# A nanobody against a Eubacteriales nucleotidyltransferase domain

The target, a nucleotidyltransferase domain-containing protein from Eubacteriales: MIEEIRKNHRLMEREKKQIIEQRKQKAIKAANDIAAMLKEKYCVSRVVLFGSLVDGKFDDYSDIDLYVEELEEDYFAALHEAQMIAGEIEVSIACSTDVVDSMRLNIEEKGVQL

The starting binder, a nanobody (VHH): QVQLQESGGGLVQAGGSLRLSCAVSGSISGINYMGWYRQAPGKQREFVASIRDDGRTYYRDSVKGRFTISRDNAKNTVYLQMNSLKPEDTAVYYCNALKPKGSLLWKFTSYWGQGTQVTVSS

The two are predicted to dock like this:
Amino acid sequence: MIEEIRKNHRLMEREKKQIIEQRKQKAIKAANDIAAMLKEKYCVSRVVLFGSLVDGKFDDYSDIDLYVEELEEDYFAALHEAQMIAGEIEVSIACSTDVVDSMRLNIEEKGVQL
Amino acid sequence: QVQLQESGGGLVQAGGSLRLSCAVSGSISGINYMGWYRQAPGKQREFVASIRDDGRTYYRDSVKGRFTISRDNAKNTVYLQMNSLKPEDTAVYYCNALKPKGSLLWKFTSYWGQGTQVTVSS
Repeated sequence: MIEEIRKNHRLMEREKKQIIEQRKQKAIKAANDIAAMLKEKYCVSRVVLFGSLVDGKFDDYSDIDLYVEELEEDYFAALHEAQMIAGEIEVSIACSTDVVDSMRLNIEEKGVQL
Repeated sequence: QVQLQESGGGLVQAGGSLRLSCAVSGSISGINYMGWYRQAPGKQREFVASIRDDGRTYYRDSVKGRFTISRDNAKNTVYLQMNSLKPEDTAVYYCNALKPKGSLLWKFTSYWGQGTQVTVSS
């Protein structure tokens, strides 16, 4: 009985890790699709992925964090369209005008340009 | 907390008009975006129109020239005037508000109403 309980616990932990990995792959694909849409439809010059998707801390509650340049007038329309691409995964878009210098430097250093 | 209550939906013949209202109450300070979305059966929720705190408006292409979003700050109410209605406008219409989360200007708490049914008959 104790060994069977431990075996079942290991199986559940493995399944949970697989679900998180699948969600991470969906988020990465969505981030790339969003970047392509922003560049094509909203003429964004540069999109940088940052946050938990690049620092290895991605979990069930993590969102897709994108840094963009030159997206002011159509920001909320672009955010909505990005959210439709990501489905259930929350999207946050940080414009260059909204990011303080220390955060911008961190994004430039650790982020992944898409 | 922010509460949103839609009203003004109903059944209308194609070519007709309806005016939706969204009354906003609660902790409304800091809301800088309000919008209307709609969801037809079996479809994803889609953007219809929005209005920013500076008065700028934006519309889905399929409703431009037919729908007008407006705001009455004294009544804390947002309106959607829908003219020249078509059967494809049939949906549950939802009011939406975005409020900045903490000090970050790009993260929002999203608030939604319960929806109001609009049905456009042929």

Residues are numbered sequentially along each chain, not by an antibody scheme. Every structure and every effect on binding described here comes from computation rather than experiment.

The site has two neighboring parts. One is a helical face carrying target F76, A77 and H80, which the starting binder covers with side chains from its framework and all three CDR loops. The other includes the target's strand residues S92, I93 and A94, along with D63, D65, D98, V99 and M103, and it receives the binder's CDR3.

Each mutant is made from, and compared with, the baseline, meaning the best design so far.

## 1. R52→Y

Replacing R52 in CDR2 with tyrosine leaves predicted affinity about the same. The arginine rests against target F76, the tyrosine does likewise, and binder Y58 picks up a contact with target D74. Either side chain can offer a flat surface to a phenyl ring, which may make them interchangeable here. The baseline keeps R52.

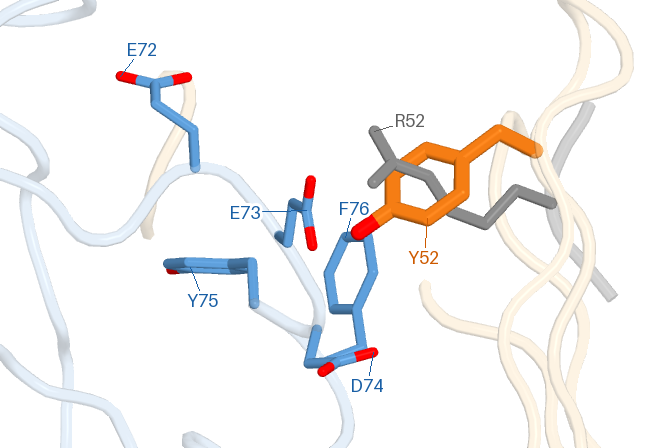
R52→Y beside target E72 to F76, with the old side chain in gray, the new one in orange and target residues in blue. These views use one predicted model apiece and draw its polar contacts as dashes; some don't hold up in repeat predictions, and the text doesn't count them.

## 2. L98→I

The CDR3 change L98→I is predicted to weaken binding. Leucine lies against target F76, whereas the isoleucine mutant has no reliable modelled pose whose contacts could be read. The two residues are isomers, but isoleucine branches at the β-carbon, next to the backbone, so shape may matter here as well as hydrophobicity. L98 stays.

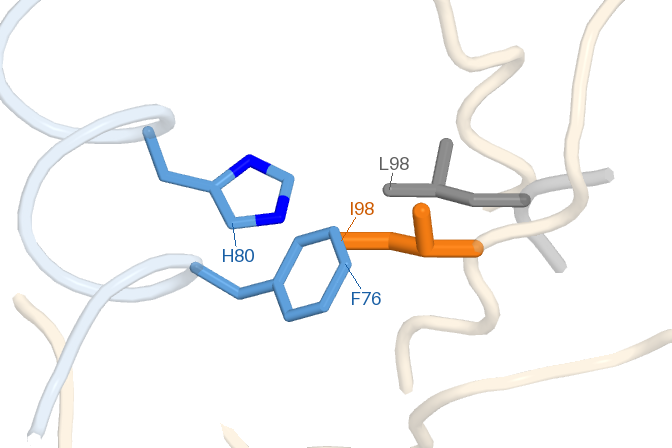
L98→I with target F76 and H80.

## 3. R52→H and K107→W

With R52→H in CDR2 and K107→W in CDR3, the nanobody is much less likely to bind, by the model. In the baseline, R52 touches target F76, while K107 forms salt bridges with target D63 and D65 and leans on S92. The mutant cannot be placed with confidence.

Putting a bulky, neutral ring where a lysine meets carboxylates is a plausible cause, but this pairing cannot separate it from the histidine's effect. Neither change is kept.

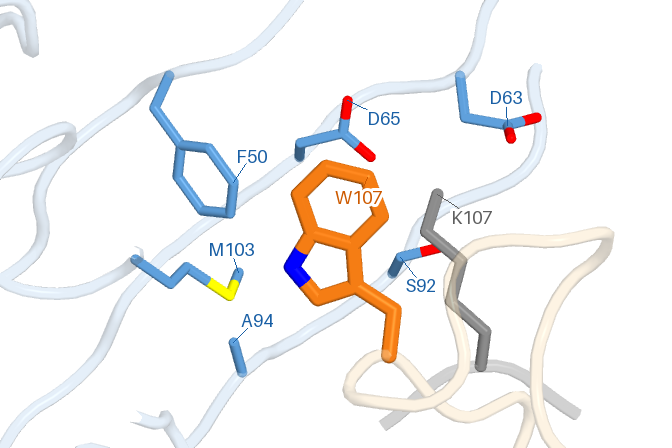
K107→W among target F50, D63, D65, S92, A94 and M103.

## 4. S50→I

Predicted affinity increases when S50 in CDR2 becomes isoleucine. The small, polar serine has no consistent contact with the target, but isoleucine reaches target F76. Binder F47 and Y58 also come against that ring as R52 and F108 leave it. In addition, F108 loses its contact with target Y75, and binder Q44 meets target M84.

The likely benefit is a better-fitting nonpolar enclosure for F76. This mutant becomes the baseline.

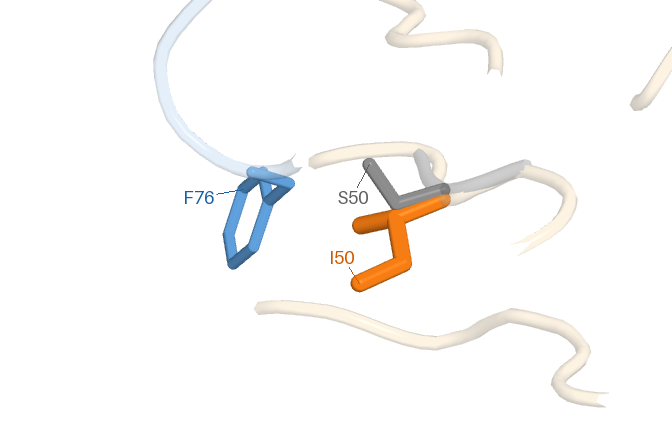
S50→I next to target F76, with the old binder laid onto the new pose.

## 5. I50→D

Aspartate in place of the newly installed I50 is expected to reduce affinity sharply. It only grazes target F76, and the pose shifts. Binder F47 and Y58 come off the ring, and Y58 trades target E73 for A77. Meanwhile, binder R52 returns to F76 and F108 to target Y75.

A carboxylate is costly to strip of water, and a phenyl ring offers little in return. Serine, isoleucine and aspartate together suggest that this position needs nonpolar bulk. I50 is retained.

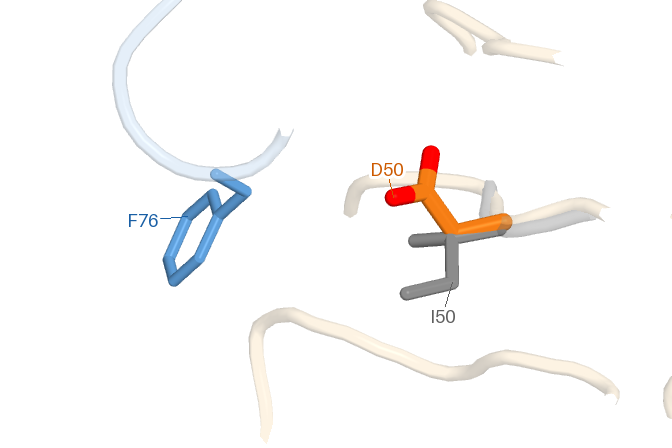
I50→D near target F76, with the old binder laid onto the new pose.

## 6. M34→V

The CDR1 change M34→V has no appreciable effect on predicted binding. Neither residue makes a steady contact with the target. In nanobodies this side chain usually points into the core of the fold, where another hydrophobic residue can plausibly stand in. The baseline is unchanged.

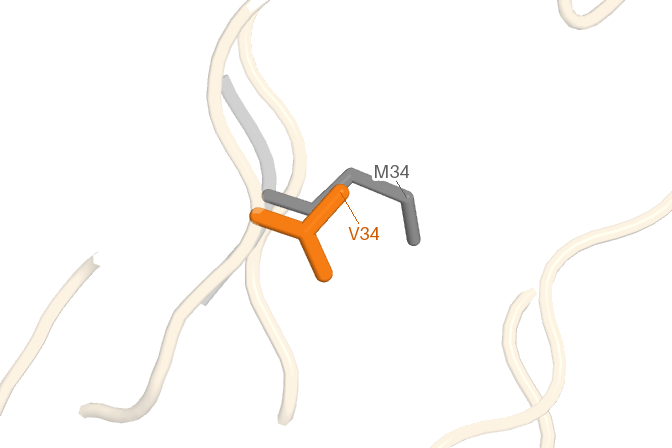
M34→V, with no target residue close enough to be drawn.

## 7. Y58→D

Changing Y58 in CDR2 to aspartate is predicted to destabilize the complex. The tyrosine lies against target E73 and F76, while the shorter aspartate merely brushes target E72 and E73. A new contact between binder R45 and target H80 does not make up the difference.

The change removes part of the cover over F76 and brings a negative charge toward an acidic loop, and either could contribute. Y58 remains.

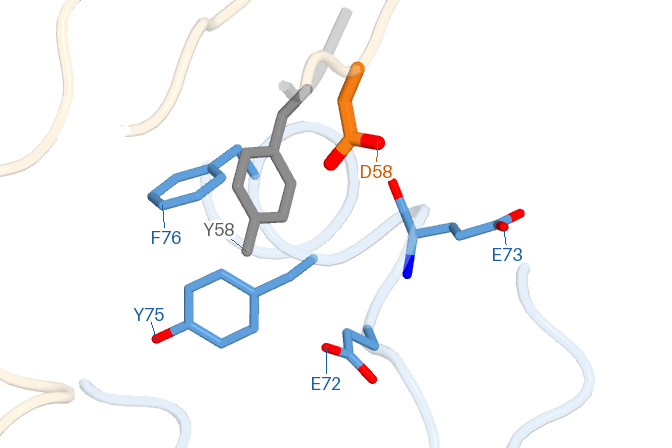
Y58→D with target E72, E73, Y75 and F76.

## 8. W106→R

Predicted affinity decreases steeply with W106→R in CDR3. Tryptophan spreads across target F50, S92, I93, A94, D98, V99 and M103. Arginine keeps D98, now through a salt bridge, and touches target Y75, but gives up the rest.

An ion pair, which must compete with water, appears to be a poor exchange for a broad ring buried against a largely nonpolar surface. The arginine is not carried forward.

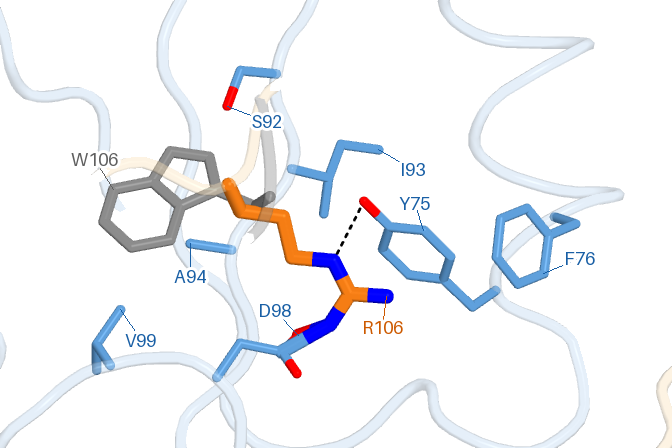
W106→R among target Y75, F76, S92, I93, A94, D98 and V99.

## 9. S103→G and L105→P

Together, the CDR3 changes S103→G and L105→P are predicted to strengthen binding. Binder position 103 has no steady target contact as either serine or glycine. At 105, leucine only skims target D98, whereas proline sits against it. Elsewhere, binder K101 gains a salt bridge with target E90, and W106 loses its contact with target S92.

Glycine permits unusual backbone angles and proline restricts them, so the pair may favor a loop shape suited to the site. Neither change is tested alone, so neither can be given the credit. Both enter the baseline.

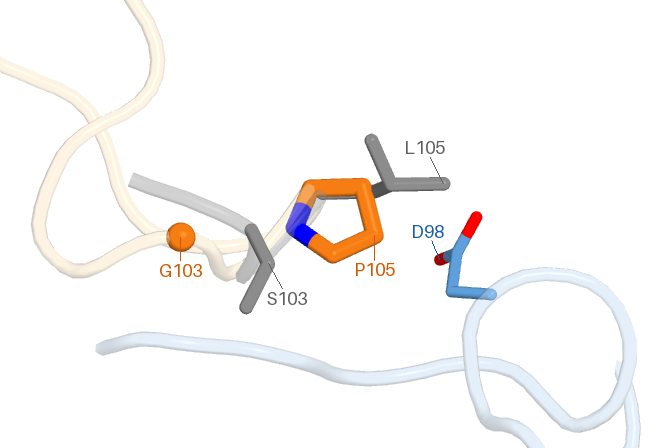
L105→P and S103→G, with target D98.

## 10. L98→V

Valine at CDR3 position 98 makes the nanobody far less likely to bind, by the model. Leucine again starts in contact with target F76, and the mutant yields no dependable pose. Valine is β-branched like isoleucine, and one carbon smaller. Both results fit a need for leucine's particular shape and reach, though there are no mutant contacts to confirm it. The baseline keeps L98.

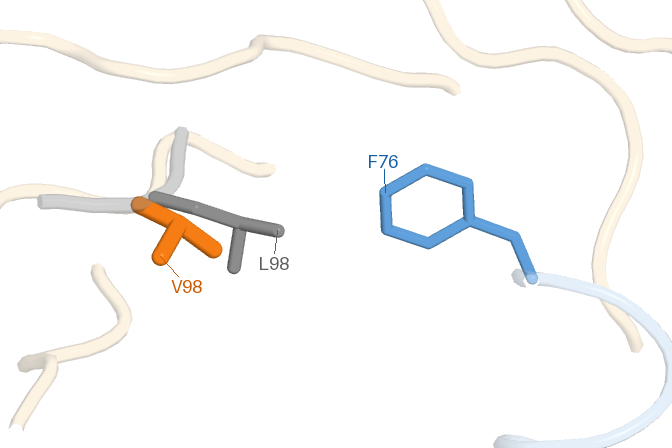
L98→V beside target F76, with the mutant laid onto the earlier design's pose.

## 11. Y33→K

In CDR1, Y33→K is expected to reduce affinity. Both side chains touch target F76, and binder W106 even regains target S92, so the contacts alone do not explain the loss. A flexible, charged lysine may simply be a poorer partner for a phenyl ring than a flat aromatic is. Y33 is kept.

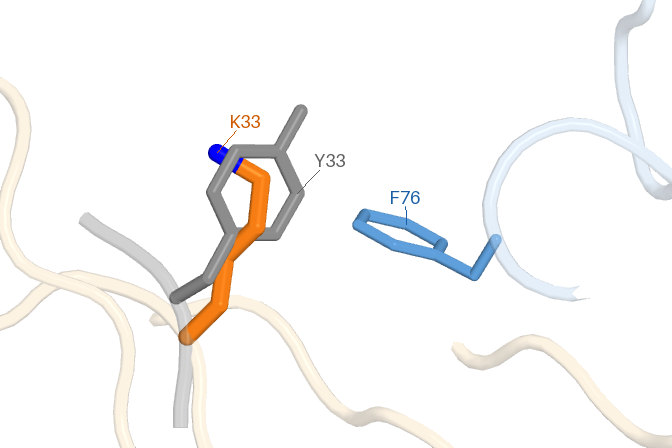
Y33→K against target F76.

## 12. W106→H

Histidine in place of W106 in CDR3 is predicted to weaken binding. In this baseline, tryptophan contacts target I93, A94, D98, V99 and M103. Histidine holds I93 and A94, adds target F50 and S92, and hydrogen-bonds to target D65, but it no longer reaches D98, V99 or M103. The salt bridge from binder K101 to target E90 also disappears.

The smaller, more polar ring probably covers too little of the surface, despite its hydrogen bond. The baseline stands.

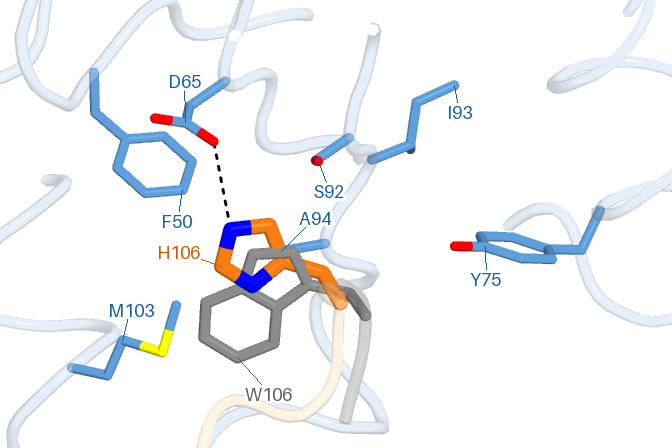
W106→H among target F50, D65, Y75, S92, I93, A94 and M103.

## 13. W106→Y

Tyrosine at the same CDR3 position is expected to enhance affinity. It preserves tryptophan's contacts with target I93, A94, D98 and M103, gives up V99, and adds target F50 and S92.

Tyrosine thus reaches the residues that histidine picks up while still extending to D98 and M103. The inference is that this surface suits a large, neutral aromatic, and that tyrosine's shape fits it better than tryptophan's. Y106 joins the baseline.

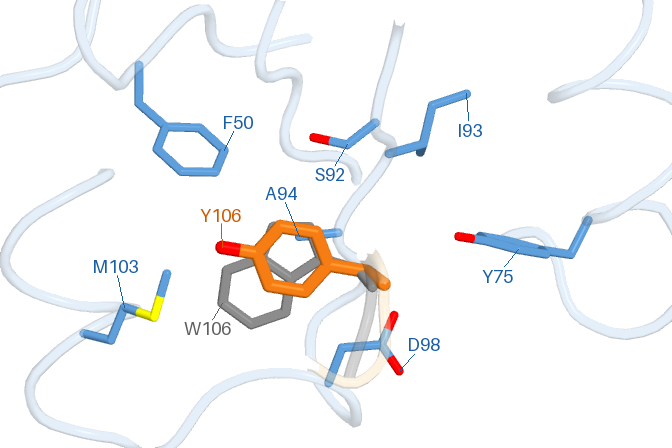
W106→Y among target F50, Y75, S92, I93, A94, D98 and M103.

## 14. F108→Y

Predicted affinity decreases with F108→Y in CDR3. Both rings make only glancing contact with target Y75 and E90, so the contacts offer no clear reason. The added hydroxyl might lack a hydrogen-bond partner or disturb the loop, but that is conjecture. F108 stays.

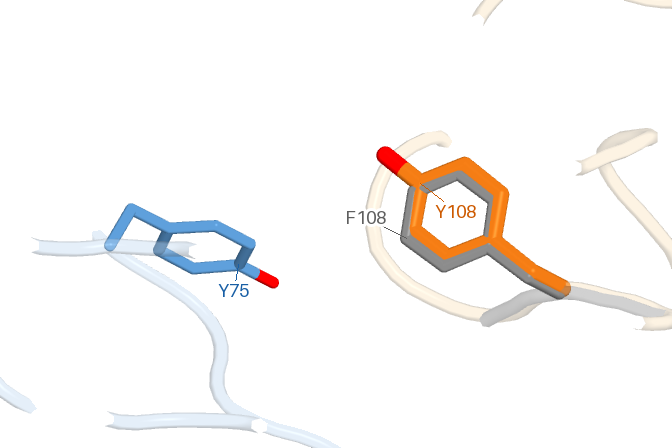
F108→Y near target Y75.

## 15. Y106→D

The CDR3 change Y106→D is predicted to destabilize the complex severely. Tyrosine spans the target surface from F50 and the S92–A94 strand to D98 and M103, while the aspartate mutant has no trustworthy pose. Aspartate is too short to cover that area and would bring negative charge near target D65 and D98. This agrees with the apparent preference for a large, uncharged ring, and Y106 is retained.

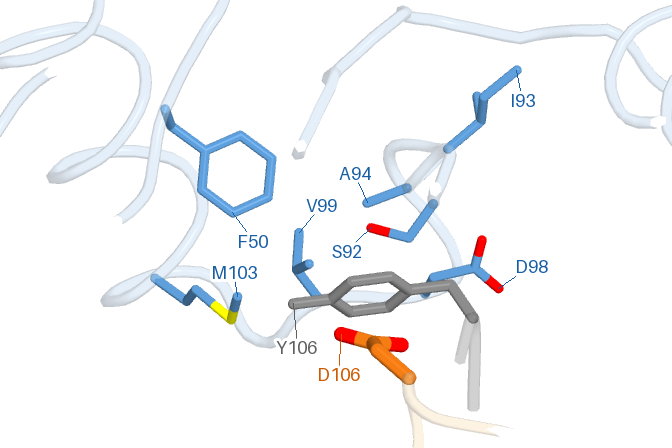
Y106→D with target F50, S92, I93, A94, D98, V99 and M103, the mutant laid onto the earlier design's pose.

## 16. Y58→F

Removing the hydroxyl from CDR2 residue 58 with Y58→F leaves modelled affinity essentially level. Phenylalanine lies against target E73 and F76 just as tyrosine does. Read alongside the aspartate mutant, this suggests that the ring does the work and the hydroxyl is dispensable. The baseline keeps tyrosine.

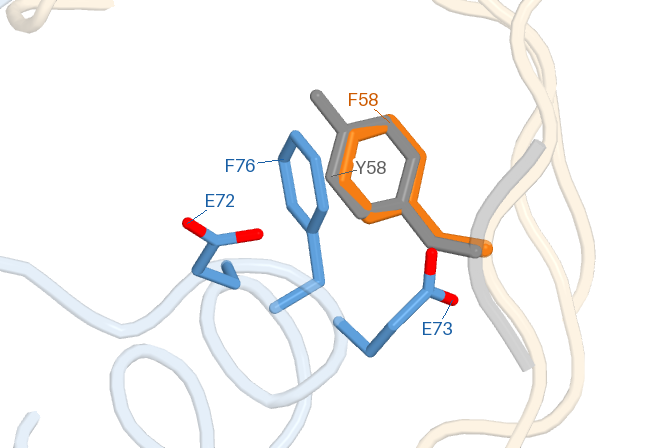
Y58→F with target E72, E73 and F76.

## 17. Y59→H

Next door in CDR2, Y59→H is predicted neither to strengthen nor to weaken binding noticeably. Tyrosine makes only faint contact with target E73, and histidine has no steady contact, so there is probably little to lose. The change is not adopted.

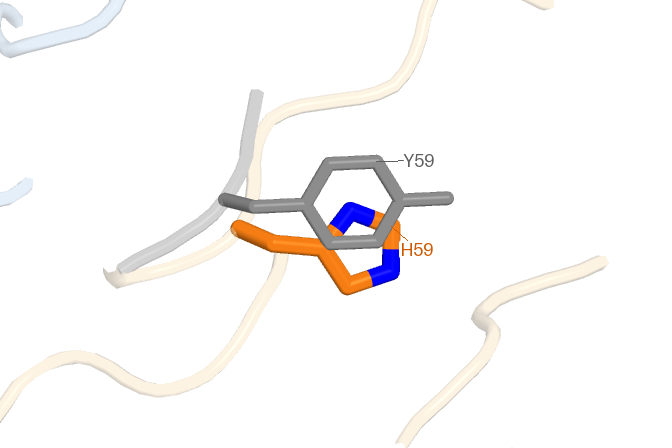
Y59→H, with no target residue near enough to be drawn.

## The resulting design

The best design is mutant 13, which carries S50→I, S103→G, L105→P and W106→Y. Its predicted binding is far stronger than that of the starting nanobody, and its interface is modelled with confidence.

Its sequence: QVQLQESGGGLVQAGGSLRLSCAVSGSISGINYMGWYRQAPGKQREFVAIIRDDGRTYYRDSVKGRFTISRDNAKNTVYLQMNSLKPEDTAVYYCNALKPKGGLPYKFTSYWGQGTQVTVSS

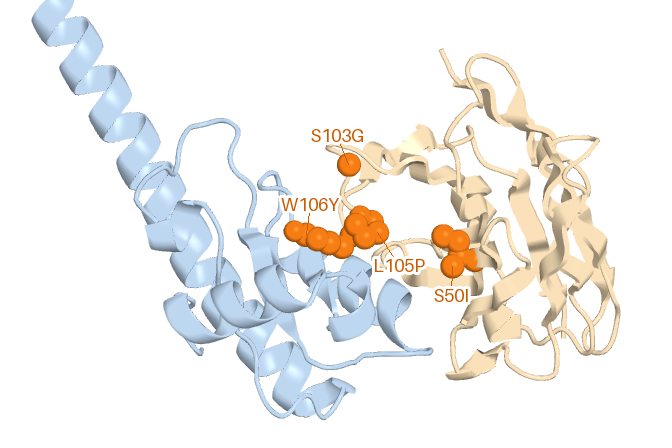
The whole final complex, with the target in pale blue, the binder in pale orange and side chains that differ from the start as orange spheres.

## What this target wants from a binder

The predictions favor a close, nonpolar enclosure around target F76, built from binder Y33, F47, I50, Y58 and L98. They prefer tyrosine to lysine at 33, hydrophobic bulk at 50, either tyrosine or phenylalanine at 58, and leucine over its β-branched relatives at 98. Framework residues extend this face, with Y37 and R45 against target H80 and Q44 against target M84, although none of these is varied.

On the target's strand surface, the predictions favor a large, neutral aromatic at binder position 106, with tyrosine the best of those tried. They also favor G103 and P105 as a pair, and phenylalanine over tyrosine at 108.

Positive charges on the binder meet the surrounding acids: K107 pairs with target D63 and D65, K101 with target E90, and K64 with target E73. Their individual contributions are untested, as is any cost of binder D61 lying close to the like-charged target D74.

The changes to avoid, by the model, are charged residues at 33, 50, 58 or 106, β-branching at 98, and giving up broad ring contact at 106 for a salt bridge or hydrogen bond. Positions 34, 52 and 59 tolerate the single changes tried, with no predicted gain.